# Substitutions in a minibinder against tetratricopeptide repeat protein 12

The target is tetratricopeptide repeat protein 12 from Apocrita.

Target sequence: MEFAVEEKRKAVESLPADRNVTEEEFCNFMQRVTEVVRNERADTFKRIGNGAFGVGDFAKAVTYYGKALEQRKDSAVIWNNRALSYMRLGLYEKALQDCEWALKVNDSNIKALLNSAKCYAYLGNEEKRDEFIRLAKERVPKFSKYIQDFEETLKANPNDSEEIII

Starting binder sequence: MDEQRRRARELLERARAAVEWVEEQEAKVMRDFSEFRDNHDDDDDDDDDEDEREAALRILRLFARLLEQLRQFIAQIEAQLR

Backbone model:
């Protein structure tokens, strides 16, 4: 449990202090420095976006999640957060593009699968809606009851704006 | 043409560029935090301001450690080129 938390904050190893640094050691150091800095800046922008989302300023949330994604593109969480912000603005086609990116990061991301289904429901594409629900059941069978309840709610009330909590 | 000295000079330029890049990121973190504060008009949300301040300070401390190591490395190369 403790190791999982510390792995999220990758430590930057120091350069040797008591001998000459090789070119390889410097290049590896700079790669790690760059990654750490970009990840920390992405976290800052994500937190600003989360604050905007919490007060209902979804346009500002989209802007700051975009700034986070300029720093790093390997976080399904940030893609999903911007997709949800686009959905709250009624911009379902843009939300679908972000869901697609989230699925490129993790093809079993349940939030991206179900948000895709919800976007297609709002767009009136029942075939794609059902396809993404089927994919969610196939790829994330652990949550099959939740997915079934989500499907029933979505088909009964296509304009249901209930958030996906998982 | 001394290959070892040429490589050292190239590495020195890269290290100097890295310092400039880190210093630019420092400035961006300061601007981002100032922007967060300016866009947070809710008087009841002091805990969010303190959490963001601590996050910014943690990042700036990381940058200070990185800059120290980079400058030490630069001094090492400069001494070798003397």
């Amino acid at each position: 449990m403790e190791f999982a938390v510390e792995e999220k904050r990758k430590a930057v190893e120091s350069l040797p202090a008591d001998r000459n640094v090789t070119e390889e050691e410097f290049c590896n150091f700079m790669q790690r420095v760059t990654e750490v800095v970009r990840n920390e800046r992405a976290d800052t922008f994500k937190r600003i976006g989360n604050g905007a989302f919490g007060v209902g300023d979804f346009a500002k949330a989209v802007t700051y999640y975009g700034k986070a994604l300029e720093q790093r593109k390997d976080s399904a969480v940030i893609w999903n957060n911007r997709a949800l912000s686009y959905m709250r603005l009624g911009l379902y086609e843009k939300a679908l593009q972000d869901c697609e990116w989230a699925l490129k990061v993790n093809d079993s991301n349940i939030k991206a699968l179900l948000n895709s289904a919800k976007c297609y429901a709002y767009l009136g594409n029942e075939e794609k809606r059902d396809e993404f629900i089927r994919l969610a059941k196939e790829r994330v069978p652990k949550f099959s009851k939740y997915i079934q309840d989500f499907e029933e709610t979505l088909k009964a009330n296509p304009n249901d704006s209930e958030e996906i909590i998982i | 043409m001394d290959e070892q000295r040429r490589r050292a000079r190239e590495l020195l330029e890269r290290a100097r560029a890295a310092v400039e890049w880190v210093e630019e990121q420092e400035a961006k973190v300061m601007r981002d935090f100032s922007e967060f504060r300016d866009n947070h008009d809710d008087d009841d949300d002091d805990d969010d301001d303190e959490d963001e301040r601590e996050a910014a300070l943690r990042i700036l401390r990381l940058f200070a450690r990185l800059l120290e190591q980079l400058r030490q490395f630069i001094a090492q190369i400069e001494a070798q080129l003397r």

All structures and effects on binding described here are computed predictions, not measurements.

## Q to F at position 25, V to I at position 29, L to H at position 62

Binder Q25 touches target V37 and hydrogen-bonds to target R41. Binder V29 grazes that arginine, and binder L62 contacts target V36. Predicted binding is far weaker, so the starting sequence remains the working design. The variant has no reliable pose; a lost hydrogen bond or polar histidine against valine may contribute.

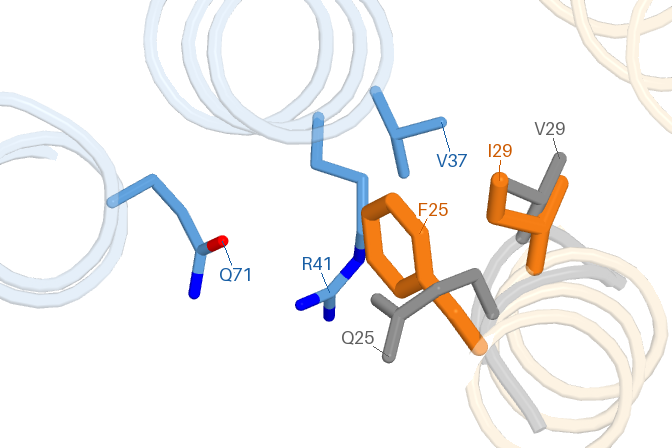
The substitutions at positions 25 and 29 are overlaid on the earlier pose near target V37 and R41, with old side chains gray, new ones orange and target residues blue. The close-ups each come from a single predicted structure, whose polar contacts are dashed; the text counts only contacts that most of the models share.

## D to E at position 32

Binder D32 forms a salt bridge with target R41 and touches target F45. Predicted binding is essentially unchanged, and the substitution is not kept. Glutamate preserves both contacts, suggesting that either acid fits.

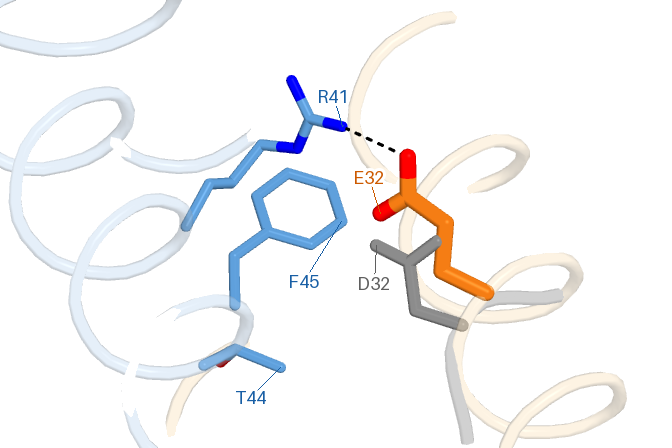
D to E at position 32 appears beside target R41, T44 and F45.

## R to I at position 7, D to N at position 32, Q to V at position 72

Binder R7 and D32 form salt bridges with target E23 and R41, respectively; binder Q72 has no consistent partner. The variant's predicted binding is far weaker. It cannot be placed confidently, plausibly because both charge pairs are removed.

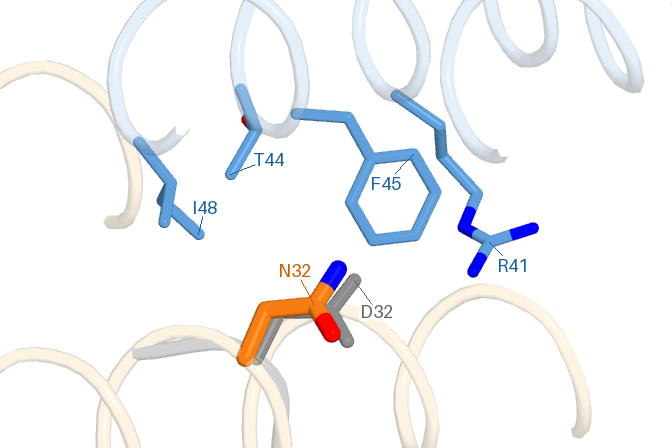
D to N at position 32 is overlaid on the earlier pose near target R41 and F45.

## E to L at position 35, F to H at position 73, Q to E at position 76

Binder E35 hydrogen-bonds to target Y64, binder F73 rests against target L15, V21 and F26, and binder Q76 skims the target's R19–V21 loop. Predicted binding weakens sharply. No dependable pose emerges, but leucine cannot make the hydrogen bond, and histidine probably suits the nonpolar patch poorly.

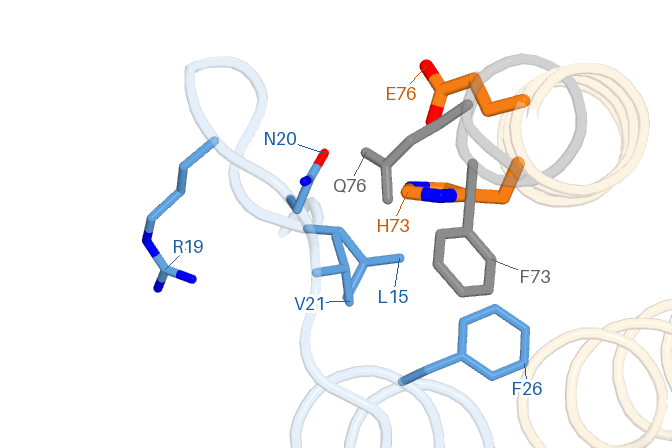
The substitutions at positions 73 and 76 appear with target L15, V21 and F26.

## L to I at position 70

Binder L70 lies against target F29. Predicted binding is stronger, and this variant becomes the working design. I70 contacts target F26 and M30 instead, while binder Q76 gains a hydrogen bond to the target V21 backbone. Isoleucine's branching may fit this helix face better, although some packing is lost elsewhere.

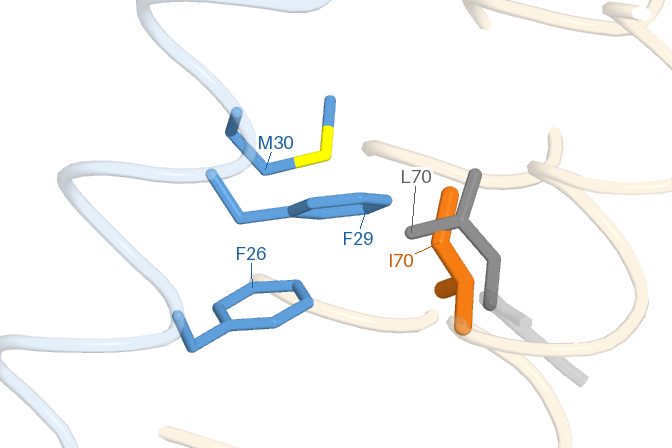
L to I at position 70 appears with target F26, F29 and M30.

## A to V at position 15

Binder A15 sits against target F26. With valine, predicted binding is weaker. The contact persists, but binder R7 loses its salt bridge to target E23, suggesting that added bulk disturbs the nearby fit.

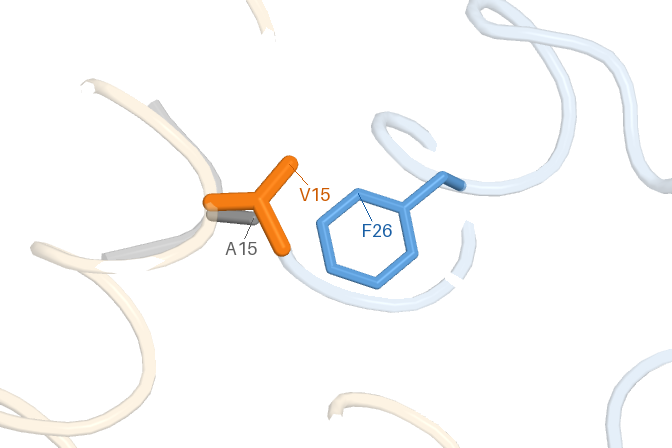
A to V at position 15 is shown beside target F26.

## F to Q at position 36, D to I at position 48, R to S at position 58

Binder F36 contacts target I48, binder D48 has no regular partner, and binder R58 lies near the like-charged target R9 and R47. Predicted binding weakens. Q36 only grazes target I48, the other new residues make no lasting contact, and the binder shifts, losing salt bridges to target E23 and R47. These losses may outweigh any relief of repulsion.

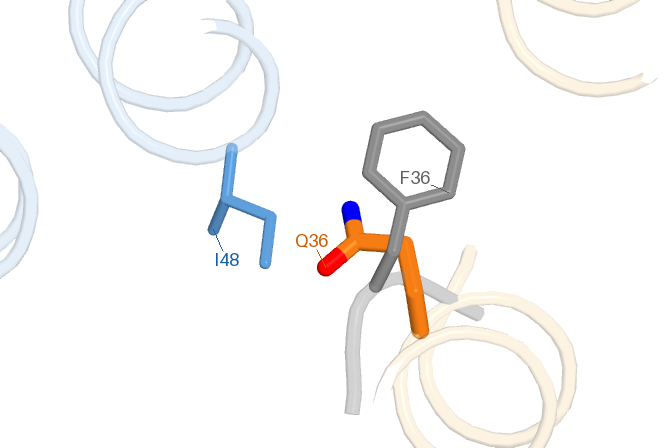
F to Q at position 36 appears beside target I48.

## L to Y at position 11, L to V at position 66, I to F at position 70

Binder L11 touches target E23; binder L66, target V12, F29 and V33; and binder I70, target F26 and M30. The result is weaker predicted binding. Y11 adds a hydrogen bond to target E23 and F70 adds contact with target F29, but V66 no longer reaches target V12. Shorter reach or aromatic crowding could be responsible.

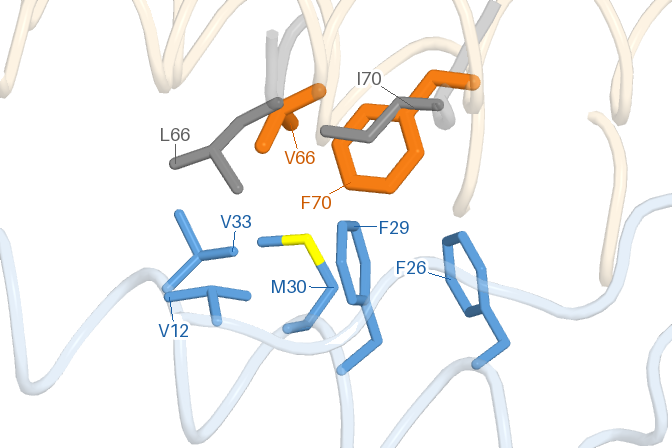
The substitutions at positions 66 and 70 appear with target V12, F26, F29, M30 and V33.

## A to N at position 55

Binder A55 makes only marginal contact with target R47. Predicted binding becomes stronger, and the substitution joins the working design. N55 is equally marginal, so its own contacts do not explain the gain. The effect may be indirect, since binder L62 now meets target V36 and E40.

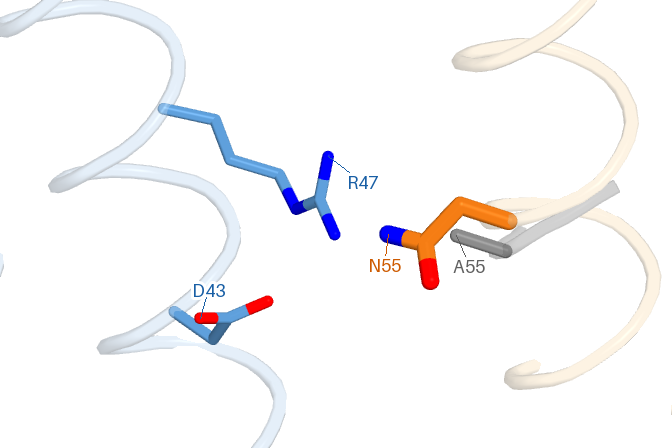
A to N at position 55 is shown near target D43 and R47.

## L to P at position 11, R to Y at position 58, Q to Y at position 76

Binder L11 touches target E23, binder R58 pairs with target E40, and binder Q76 hydrogen-bonds to the target V21 backbone. Predicted binding is much weaker, with no trustworthy pose. Proline probably disrupts the binder's first helix, and the tyrosines may forfeit both polar links.

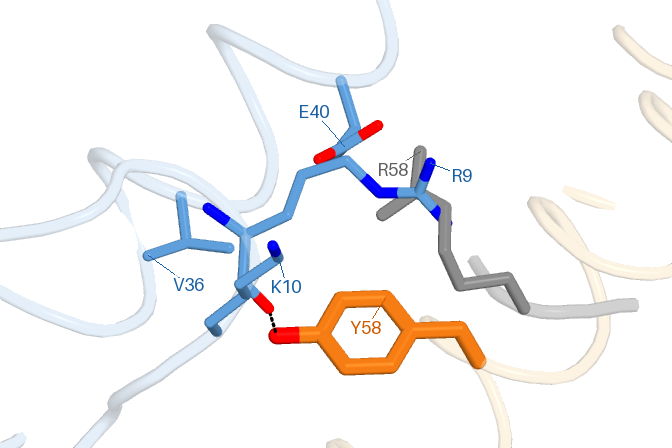
R to Y at position 58 appears near target R9 and E40.

## R to K at position 14, A to L at position 15, F to L at position 73

Binder R14 grazes target C27. Binder A15 and F73 both contact target F26, with F73 also reaching target V21. Far weaker predicted binding follows. The pose is uncertain, though crowding at position 15 and a missing ring at 73 could spoil the fit.

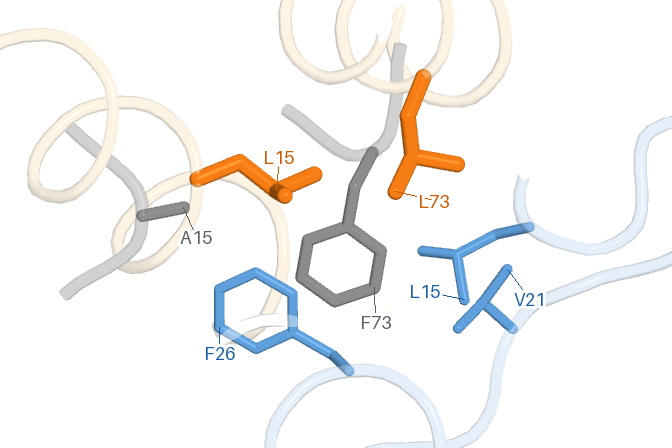
The substitutions at positions 15 and 73 appear with target L15, V21 and F26.

## H to F at position 40

Binder H40 has no persistent target contact. Predicted binding stays about the same, and the working design is retained. F40 reaches target G51 and A52, but this extra packing apparently adds little.

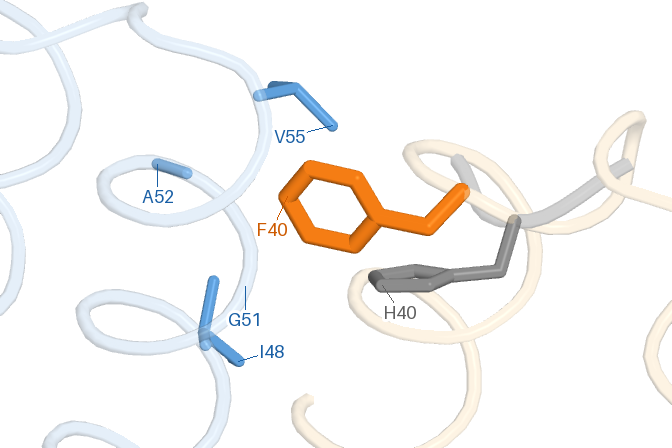
H to F at position 40 appears beside target G51 and A52.

## F to D at position 63

Binder F63 rests on target V37. This substitution alone makes predicted binding far weaker. D63 scarcely reaches that valine, and binder L62 loses target V36. The likely cost is replacing nonpolar packing with a negative charge near target E40.

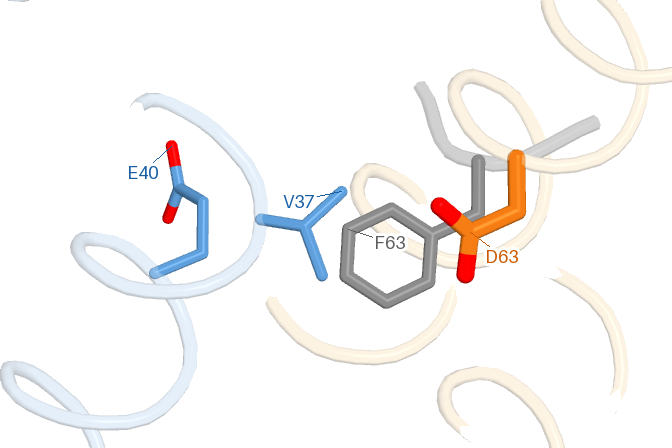
F to D at position 63 appears with target V37 and E40.

## L to R at position 11, A to R at position 15, L to F at position 66

Binder L11 and A15 touch target E23 and F26, respectively, while binder L66 contacts target V12, F29 and V33. Predicted binding is much weaker. In a shifted pose, R15 pairs with target E23 in place of binder R7, while R11 and F66 lack stable contacts. The larger side chains probably cannot fit the original arrangement.

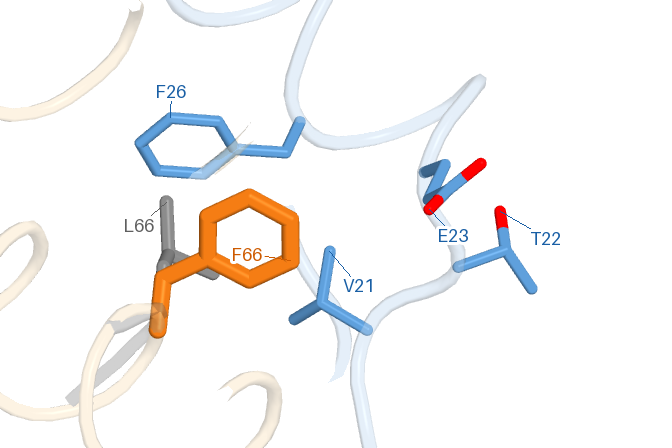
L to F at position 66 appears near target V21, E23 and F26, with the old binder overlaid on the new pose.

## R to Q at position 14, K to Q at position 28, N to I at position 39

Binder R14 skims target C27, binder K28 lies against the like-charged target R41, and binder N39 touches target K60. Predicted binding is stronger, and all three substitutions enter the working design. Q14 has no consistent contact, Q28 grazes target R41, and I39 spans target I48, G51, A52 and K60. Broader packing and reduced repulsion may both help, but neither is isolated.

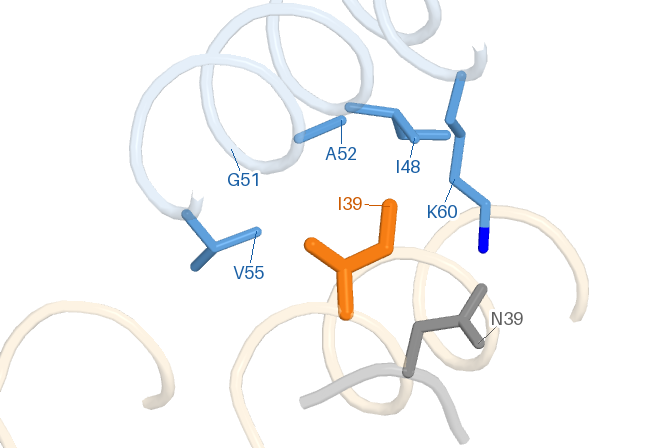
N to I at position 39 appears among target I48, G51, A52 and K60.

## Q to R at position 14, A to V at position 15, H to F at position 40

Binder Q14 lacks a regular partner, while binder A15 and H40 touch target F26 and G51, respectively. Together, the substitutions weaken predicted binding. V15 and F40 keep those contacts and R14 pairs with target E23, but packing on target R38, E40 and A52 is reduced. Valine is a plausible cause, given its earlier effect alone.

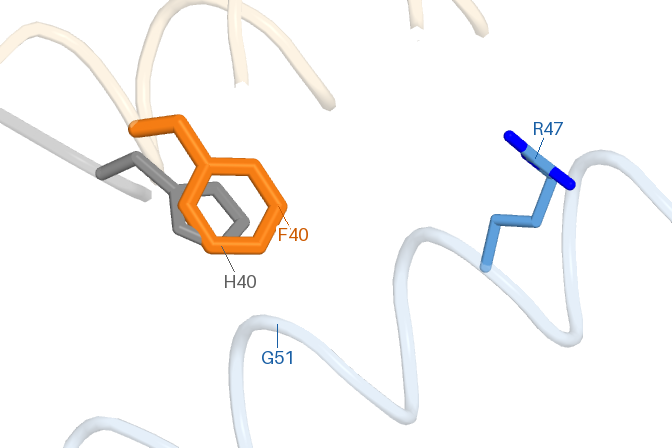
H to F at position 40 is shown near target R47 and G51.

## Q to M at position 25, Q to E at position 69, Q to A at position 76

Binder Q25 hydrogen-bonds to target R41, and binder Q69 and Q76 to the backbone of target L15 and V21, respectively. Predicted binding is weaker. The pose shifts: M25 still touches target V37 and R41, E69 keeps only target F29, and A76 hardly reaches target V21. Losing the hydrogen bonds is the likely cause.

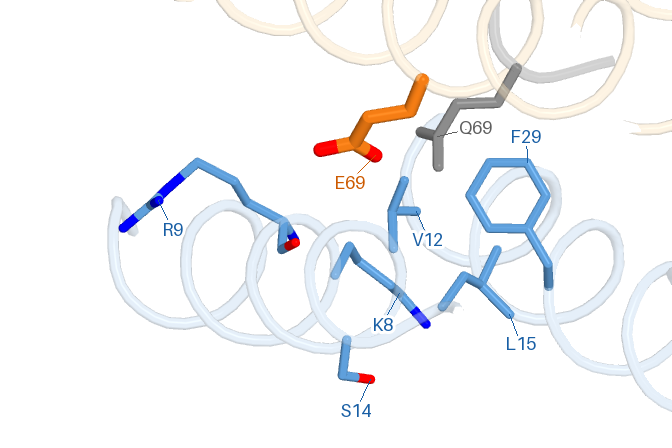
Q to E at position 69 appears with target S14, L15 and F29.

## The final design

The best design carries R to Q at position 14, K to Q at position 28, N to I at position 39, A to N at position 55 and L to I at position 70. Its interface is confidently modelled, and its predicted binding is far stronger than the starting design's.

Final binder sequence: MDEQRRRARELLEQARAAVEWVEEQEAQVMRDFSEFRDIHDDDDDDDDDEDERENALRILRLFARLLEQIRQFIAQIEAQLR

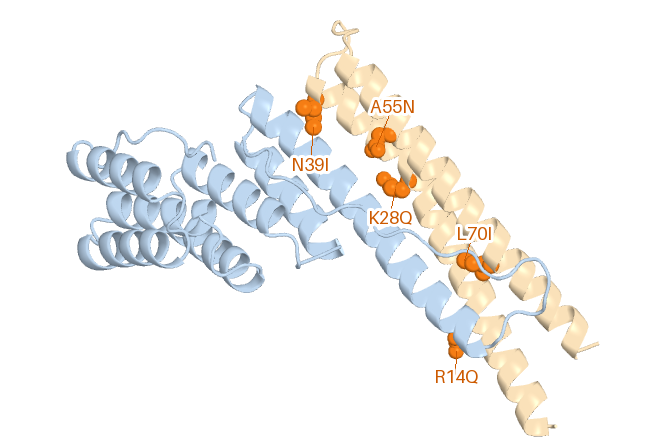
The final complex shows the target in pale blue and the binder in pale orange, with substituted side chains as orange spheres.

## What the target wants from a binder

The predictions favor a nonpolar face along the target helix from F26 to V37, supplied by binder A15, A18, W21, L62, F63, L66, I70 and F73. Single substitutions support alanine over valine at position 15, phenylalanine over aspartate at 63 and isoleucine over leucine at 70. Binder F36 and I39 cover another patch around target I48, although their support, like that for neutral Q28, comes from combined substitutions.

Around this face, the predictions favor complementary charges: binder R7 with target E23, an acid at binder position 32 with target R41, and binder E52 and R58 with target R47 and E40. Binder glutamines 25, 69 and 76 supply hydrogen bonds, and asparagine is preferred at 55 for unclear reasons.

The clearest things to avoid in the binder are bulk at position 15 and an acid at 63. Less certainly, the predictions also disfavor proline within a helix, polar replacements at 36, 62 or 73, and removal of the hydrogen-bonding glutamines.